Shaping a minibinder against an Activator of Hsp90 ATPase homologue domain

The chemical problem at this site was to cover aromatic rings and small aliphatic side chains while satisfying the hydroxyls, amides and charges among them. The target was an Activator of Hsp90 ATPase homologue 1/2-like C-terminal domain-containing protein from Bacteroidota, and the binder was a 65-residue minibinder.

Target sequence: MRRVEVVMETSSSPGQVIAAFTDAEMLRDWWQVERTLIVKEPGGVYTLAWAINDTGFGYISTGIIKEYDPGGALVIDNFLYLNPARPFFGPMSLTVTAKQNASGGSVVYLCQDGYQQGEDWDWYYEAVKQAWPVAMQTLKTYLEQK

Starting binder: DEARKLFRKIQLAKNKEEAIEAARKYKEYRKKQGKSDEEVYNELVAGNMPHGYLSVEDIKKIIEE

Predicted structure:
């Protein structure tokens, strides 16, 4: 029912866009991800961790890859967000596609869906709805400086 | 590097007051490196939402200082 969608254009190639969501060094650079466990194939795990400290992991997003095309698609199902101060959020889906545009760059589509009902879910939806457009702008800046 | 060390202090803050102070130091450092208010705003939102203690409103106030 509820979903967060972003469309973003970049001069960067579709392959570089997909790499930005799967390459550990890129994820660290634009998204501040501290650790990844990603097996790049259907059925593979997709796990990102932030703010790792002496008492454990800070924040985790994790799921199972449903589709992987290094030339333009990443679809993650069973997608969870784990924050120790919050209830579990999920299962959700995250979709990223990148298609070459007429100028040689990409039209990028991102969608996170699967938001459930409830006060905690309302907070999470509003937070992510505000964040994804900004995160995608940060990604655009990162890619176009390369 | 120094920017990443400062950013990490925001993510590891134990309460909102610590997160705000860490974000002010991050902003100060990035502005010295020549980043615009918009660039710093985008960096703070992308790296901290929905994590931690900072809201978008908190970040806007920090940028407007």
């Amino acid at each position: 029912m509820r979903r967060v969608e972003v469309v973003m254009e970049t001069s960067s190639s579709p392959g570089q866009v997909i790499a930005a969501f799967t390459d550990a060094e890129m994820l660290r650079d634009w998204w501040q991800v501290e650790r990844t466990l990603i097996v790049k194939e259907p059925g593979g795990v997709y796990t990102l961790a932030w703010a790792i400290n002496d008492t454990g992991f800070g924040y985790i997003s994790t799921g199972i890859i449903k589709e992987y095309d290094p030339g333009g698609a990443l679809v993650i199902d069973n997608f969870l967000y784990l924050n120790p101060a919050r209830p579990f959020f999920g299962p959700m889906s995250l979709t990223v596609t990148a298609k070459q545009n007429a100028s040689g760059g990409s039209v990028v589509y991102l969608c996170q869906d699967g938001y459930q009902q409830g006060e905690d879910w309302d907070w999470y939806y509003e937070a992510v709805k505000q964040a994804w457009p900004v995160a995608m702008q940060t990604l655009k800046t990162y890619l176009e400086q390369k | 590097d120094e920017a990443r060390k400062l950013f990490r202090k925001i993510q590891l803050a134990k309460n909102k007051e610590e997160a705000i102070e860490a974000a002010r130091k991050y902003k100060e450092y990035r502005k010295k490196q020549g980043k615009s208010d918009e660039e710093v705003y985008n960096e703070l939102v992308a790296g901290n939402m929905p994590h931690g203690y900072l809201s978008v409103e908190d970040i806007k106030k920090i940028i407007e200082e």

All structures and outcomes here were computed, and none was confirmed by experiment.

At the start, binder helix 1 lay against target Q32, E34, A51 and I52, and helix 3 ran along the target helix bearing A131, V134, A135 and T138. The following binder loop reached target W50, Y59, Y81 and Y124, while helix 4 touched target Q130.

1. On a quick pass, M49Y seemed to hurt predicted binding. The loop methionine had rested on target A127 and A131. Tyrosine kept A127 and hydrogen-bonded to target Q130, but binder P50 left target Y81 and Y124. New backbone hydrogen bonds to target Y59 and R86 apparently did not repay the lost packing, and methionine stayed.

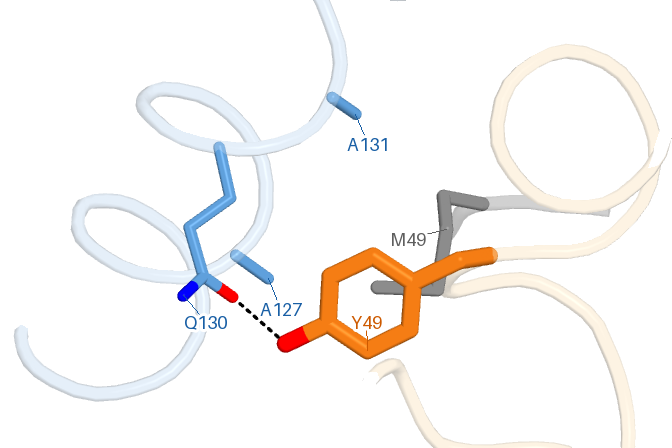
Binder M49Y with target A127, Q130 and A131, showing the old side chain in gray, the new one in orange and target residues in blue. In every panel, a dashed line is a polar contact in that particular model; a bond that most other predictions lack is treated as absent in the text.

2. The computed verdict on V45R was much worse binding. This helix 3 valine had sat against target A131 and V134, and with arginine the binder could not be placed reliably. A long, charged side chain probably suited that small nonpolar patch poorly, and the mutation was dropped.

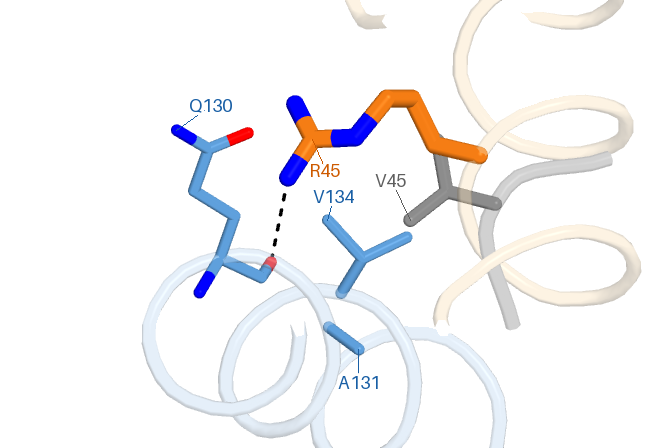
Binder V45R with target Q130, A131 and V134.

3. With R4L in place, predicted binding fell sharply. The helix 1 arginine had hydrogen-bonded to target Q32, which a leucine side chain cannot do. Losing that polar reach may have mattered, though no dependable complex emerged to show it. Arginine was retained.

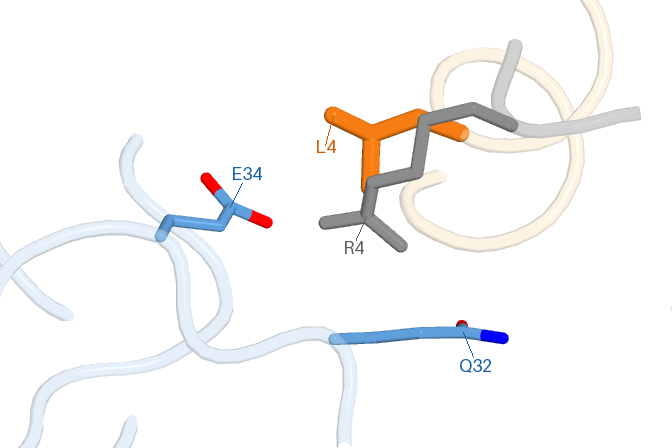
Binder R4L with target Q32 and E34.

4. Grafting K35R onto the best design so far left its modelled grip about the same. Both basic side chains merely grazed target Q145 from a binder loop, so there was presumably little to gain or lose. The starting design stood.

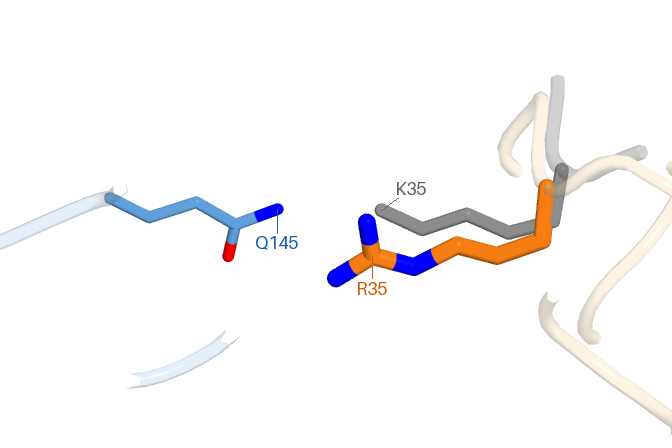
Binder K35R with target Q145.

5. F7L+R8E+H51Y appeared strongly unfavorable to predicted binding. In helix 1, F7 had leaned on target Q32, while R8 made a salt bridge with target E34 and a hydrogen bond to the target I52 backbone. Binder H51 had nestled among target W50, Y59 and Y81. Glutamate facing E34 was a likely source of repulsion, but with three mutations and no trustworthy bound structure, the blame could not be assigned. None was kept.

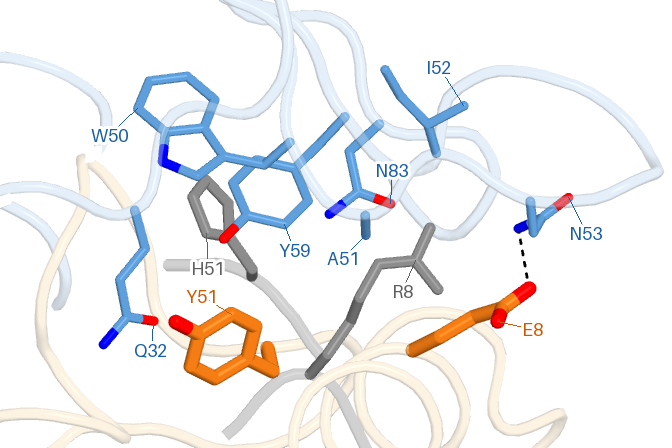
Binder H51Y and R8E with target Q32, W50, A51, I52 and Y59.

6. A quick look at Y41F suggested that it helped predicted binding. The helix 3 tyrosine had only brushed target V134, whereas phenylalanine packed against it. Removing the hydroxyl probably let the ring settle onto the valine without the cost of drawing a polar group out of water. This became the best design so far.

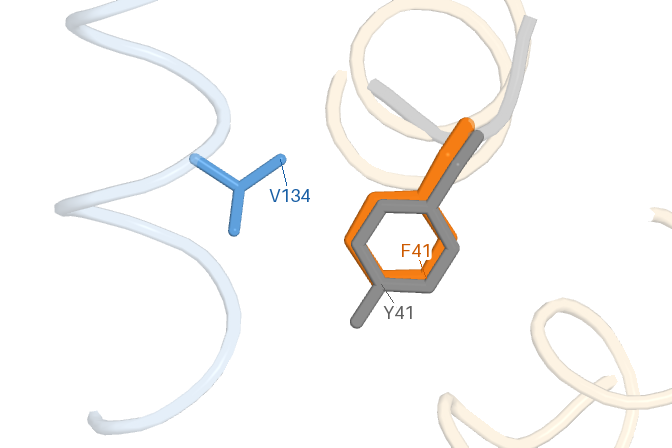
Binder Y41F with target V134.

7. For K9A+P50A+G52P, the computed verdict was improved binding. Binder position 9 had no consistent target contact with either side chain. In the loop, A50 preserved proline's packing on target Y81 and Y124 and added a backbone hydrogen bond to Y81, plausibly because alanine has the amide hydrogen that proline lacks. Binder G52 had skimmed target Y59, while the stiffer P52 rested on target N83 and A85. Helix 1 also gained packing, Q11 on target W50 and Y59 and R8 on target A51. In exchange, binder M49 left target A127, and binder H51 lost its packing on target W50 and its hydrogen bond to Y81. No single mutation could be credited, and all three were carried forward with Y41F.

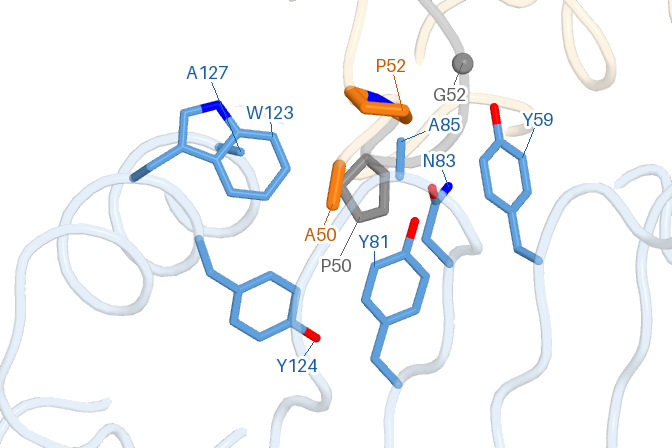
Binder P50A and G52P with target Y59, Y81, N83, A85 and Y124.

8. Once Y53I was in place, modelled binding dropped steeply. The loop tyrosine had covered target A85, but isoleucine found no lasting partner. Binder A50 and P52 picked up target W50 and W123, respectively, while helix 1 lost the packing gained in step 7. The shorter, branched side chain may have changed how the whole binder sat. Tyrosine stayed.

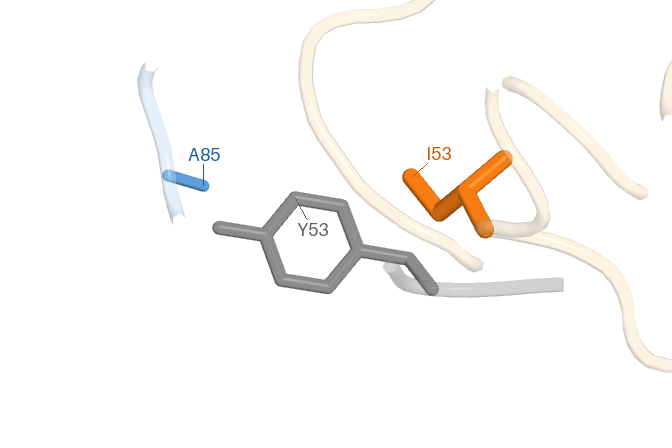
Binder Y53I with target A85.

9. Grafting M49Y onto the best design so far, now with its altered loop, greatly loosened the predicted grip. Here methionine had lain against target W31, A131 and W132. Tyrosine met target V128 and A131 but neither tryptophan, and binder V56 lost its contact with A131. Together with step 1, this suggested that a flexible thioether fitted where a rigid phenol did not, and M49 remained.

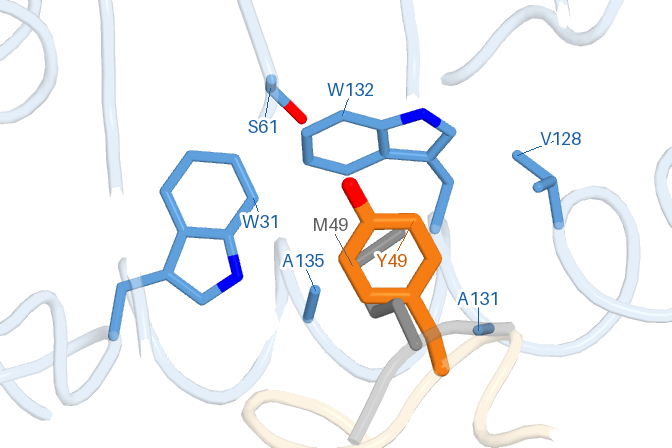
Binder M49Y with target W31, V128, A131 and W132.

10. E57D seemed inconsequential for computed binding. Either acid on helix 4 made only glancing contact with target Q130, so its length probably mattered little. A new hydrogen bond from binder R4 to the target R28 backbone brought no evident benefit, and the mutation was not adopted.

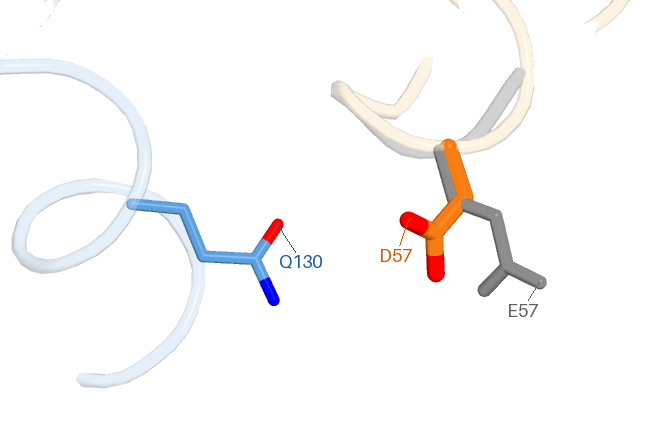
Binder E57D with target Q130.

11. A quick pass on R8N+A50V+Y53F indicated severe harm to predicted binding. Binder N8 reduced the salt bridge with target E34 to a hydrogen bond and no longer reached the target I52 backbone. Binder V50 still touched target Y81 and Y124 but lacked the backbone hydrogen bond, and F53 came away from target A85. Binder N48 and H51 also lost their hydrogen bonds to target Y59. Any of these losses could have contributed, and the set was discarded.

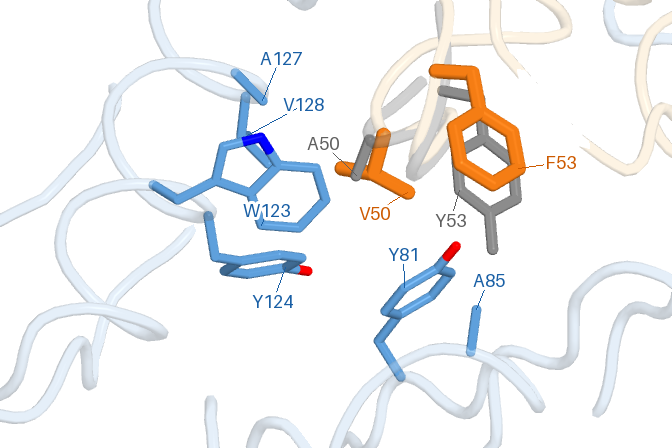
Binder A50V and Y53F with target Y81, A85, W123 and Y124.

12. The modelled verdict on V45I+M49L+H51M was far weaker binding. Binder V45 had contacted target A131 and V134, M49 had reached target W31 and W132, and H51 had hydrogen-bonded to target Y59. The replacements were all hydrophobic, yet they yielded no credible bound arrangement. Altered shape or the missing hydrogen bond might have been responsible, but there were no new contacts to judge by, and none of the three went forward.

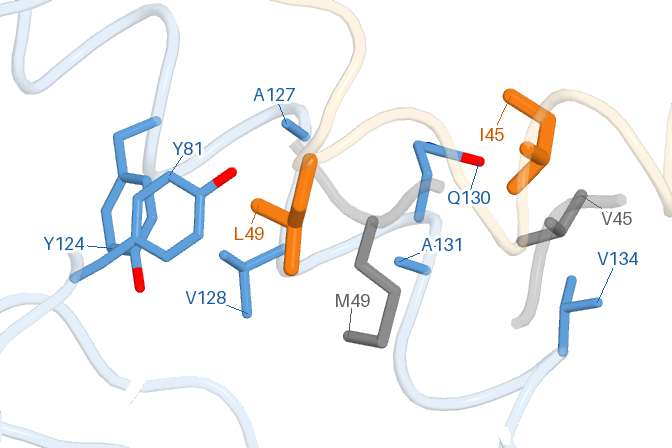
Binder M49L and V45I with target A127, V128, A131 and V134.

13. With F7E+A46Q+Y53F, expected binding fell a long way. Binder F7 and Y53 had rested on target Q32 and A85, respectively. On helix 3, A46 had fitted against target A135 and T138, its backbone hydrogen-bonded to target W31. Glutamine may have crowded that close approach, but the binder's placement was uncertain and the three effects could not be separated. The earlier residues stayed.

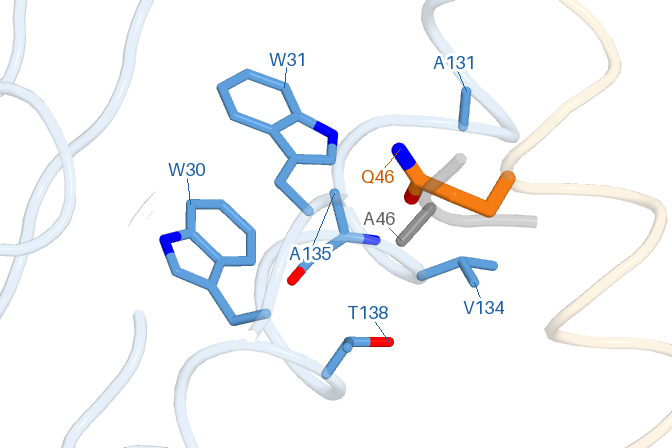
Binder A46Q with target W31, A135 and T138.

14. Adding R4E+N42R+H51A to the best design so far slackened its computed grip severely. Binder R4 had packed on target R28 despite their like charges, and E4, although complementary in charge, made no stable contact. On helix 3, R42 retained asparagine's contacts with target V134 and T138 and added Q137. Alanine at binder position 51 still touched target Y59 but lost the hydrogen bond, and the helix 1 packing from step 7 disappeared. The losses apparently outweighed the gains, and the combination was set aside.

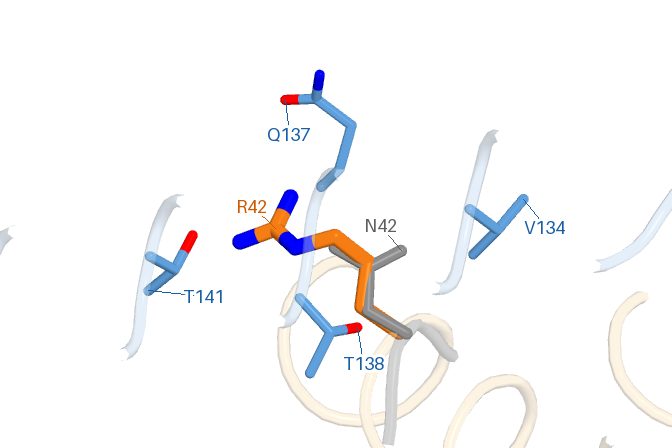
Binder N42R with target V134, Q137, T138 and T141.

15. R4P+E43G+P52V looked highly unfavorable to predicted binding. Binder R4 had contacted target R28, E43 had scarcely reached target T138, and P52 had lain on target N83 and A85. No reliable complex was obtained. Proline and glycine could have destabilized helices 1 and 3, and valine could have relaxed the loop, but these were only inferences. The mutations were dropped.

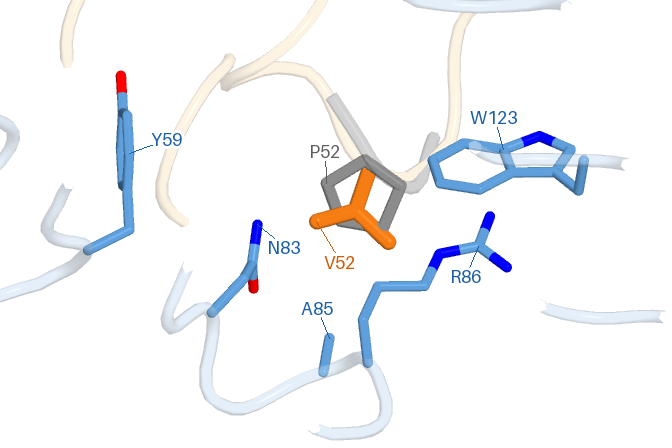
Binder P52V with target Y59, N83, A85 and W123.

16. On a quick look, A50M seemed to hurt modelled binding badly. Methionine kept alanine's packing and backbone hydrogen bond with target Y81, but exchanged target Y124 for W50 and Y59. Binder Q11 lost those same two rings, and R8 lost target A51. The longer side chain probably competed with helix 1 for surface that was already covered, and alanine was retained.

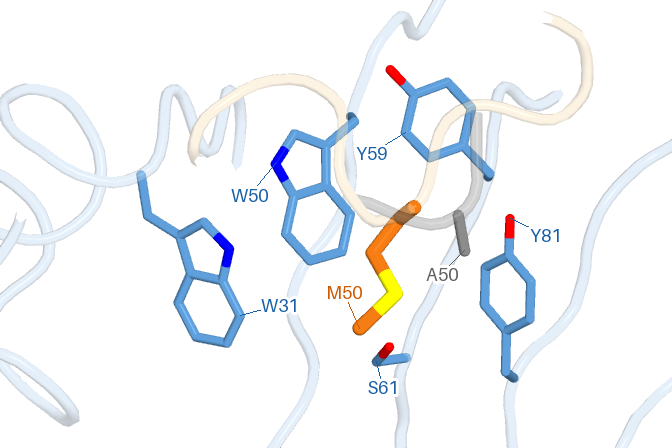
Binder A50M with target W50, Y59 and Y81, the old binder superimposed on the new pose.

The best design overall came from step 7 and carried K9A+Y41F+P50A+G52P. It was predicted to bind far better than the starting design, with a confidently modelled interface.

Final binder: DEARKLFRAIQLAKNKEEAIEAARKYKEYRKKQGKSDEEVFNELVAGNMAHPYLSVEDIKKIIEE

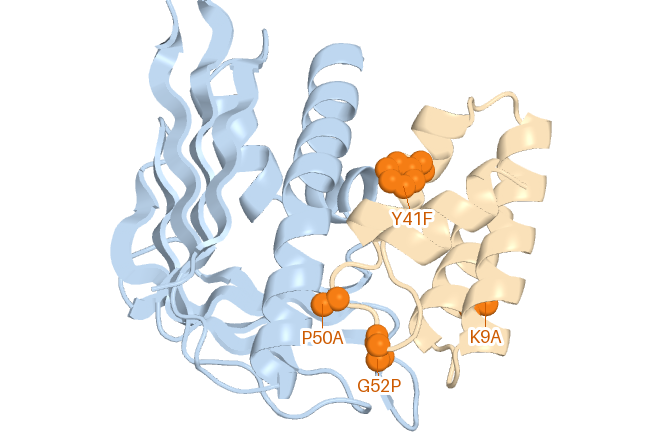
The whole final complex, with the target in pale blue, the binder in pale orange and side chains that differ from the start as orange spheres.

The predictions favored a close nonpolar fit between binder helix 3 and the target helix: F41 without a hydroxyl on target V134, compact V45 on target A131 and V134, and small A46 against target A135 and T138. In the binder loop, they favored flexible M49 against target W31 and W132, a small residue at 50 with its backbone bonded to target Y81, P52 and Y53 over target A85, and hydrogen-bonding side chains at 48 and 51 for target Y59. Helix 1 did best with arginines at 4 and 8, the latter paired with target E34, along with F7 on target Q32 and Q11 on target W50 and Y59. Single mutations supported the preferences at binder positions 4, 41, 45, 49, 50 and 53, while the rest relied on combined mutations or contacts alone.

Within the binder, the predictions argued against leucine at 4, a long charged side chain at 45, tyrosine at 49, isoleucine in place of the ring at 53, and extra length at 50 that gained contacts at the expense of helix 1.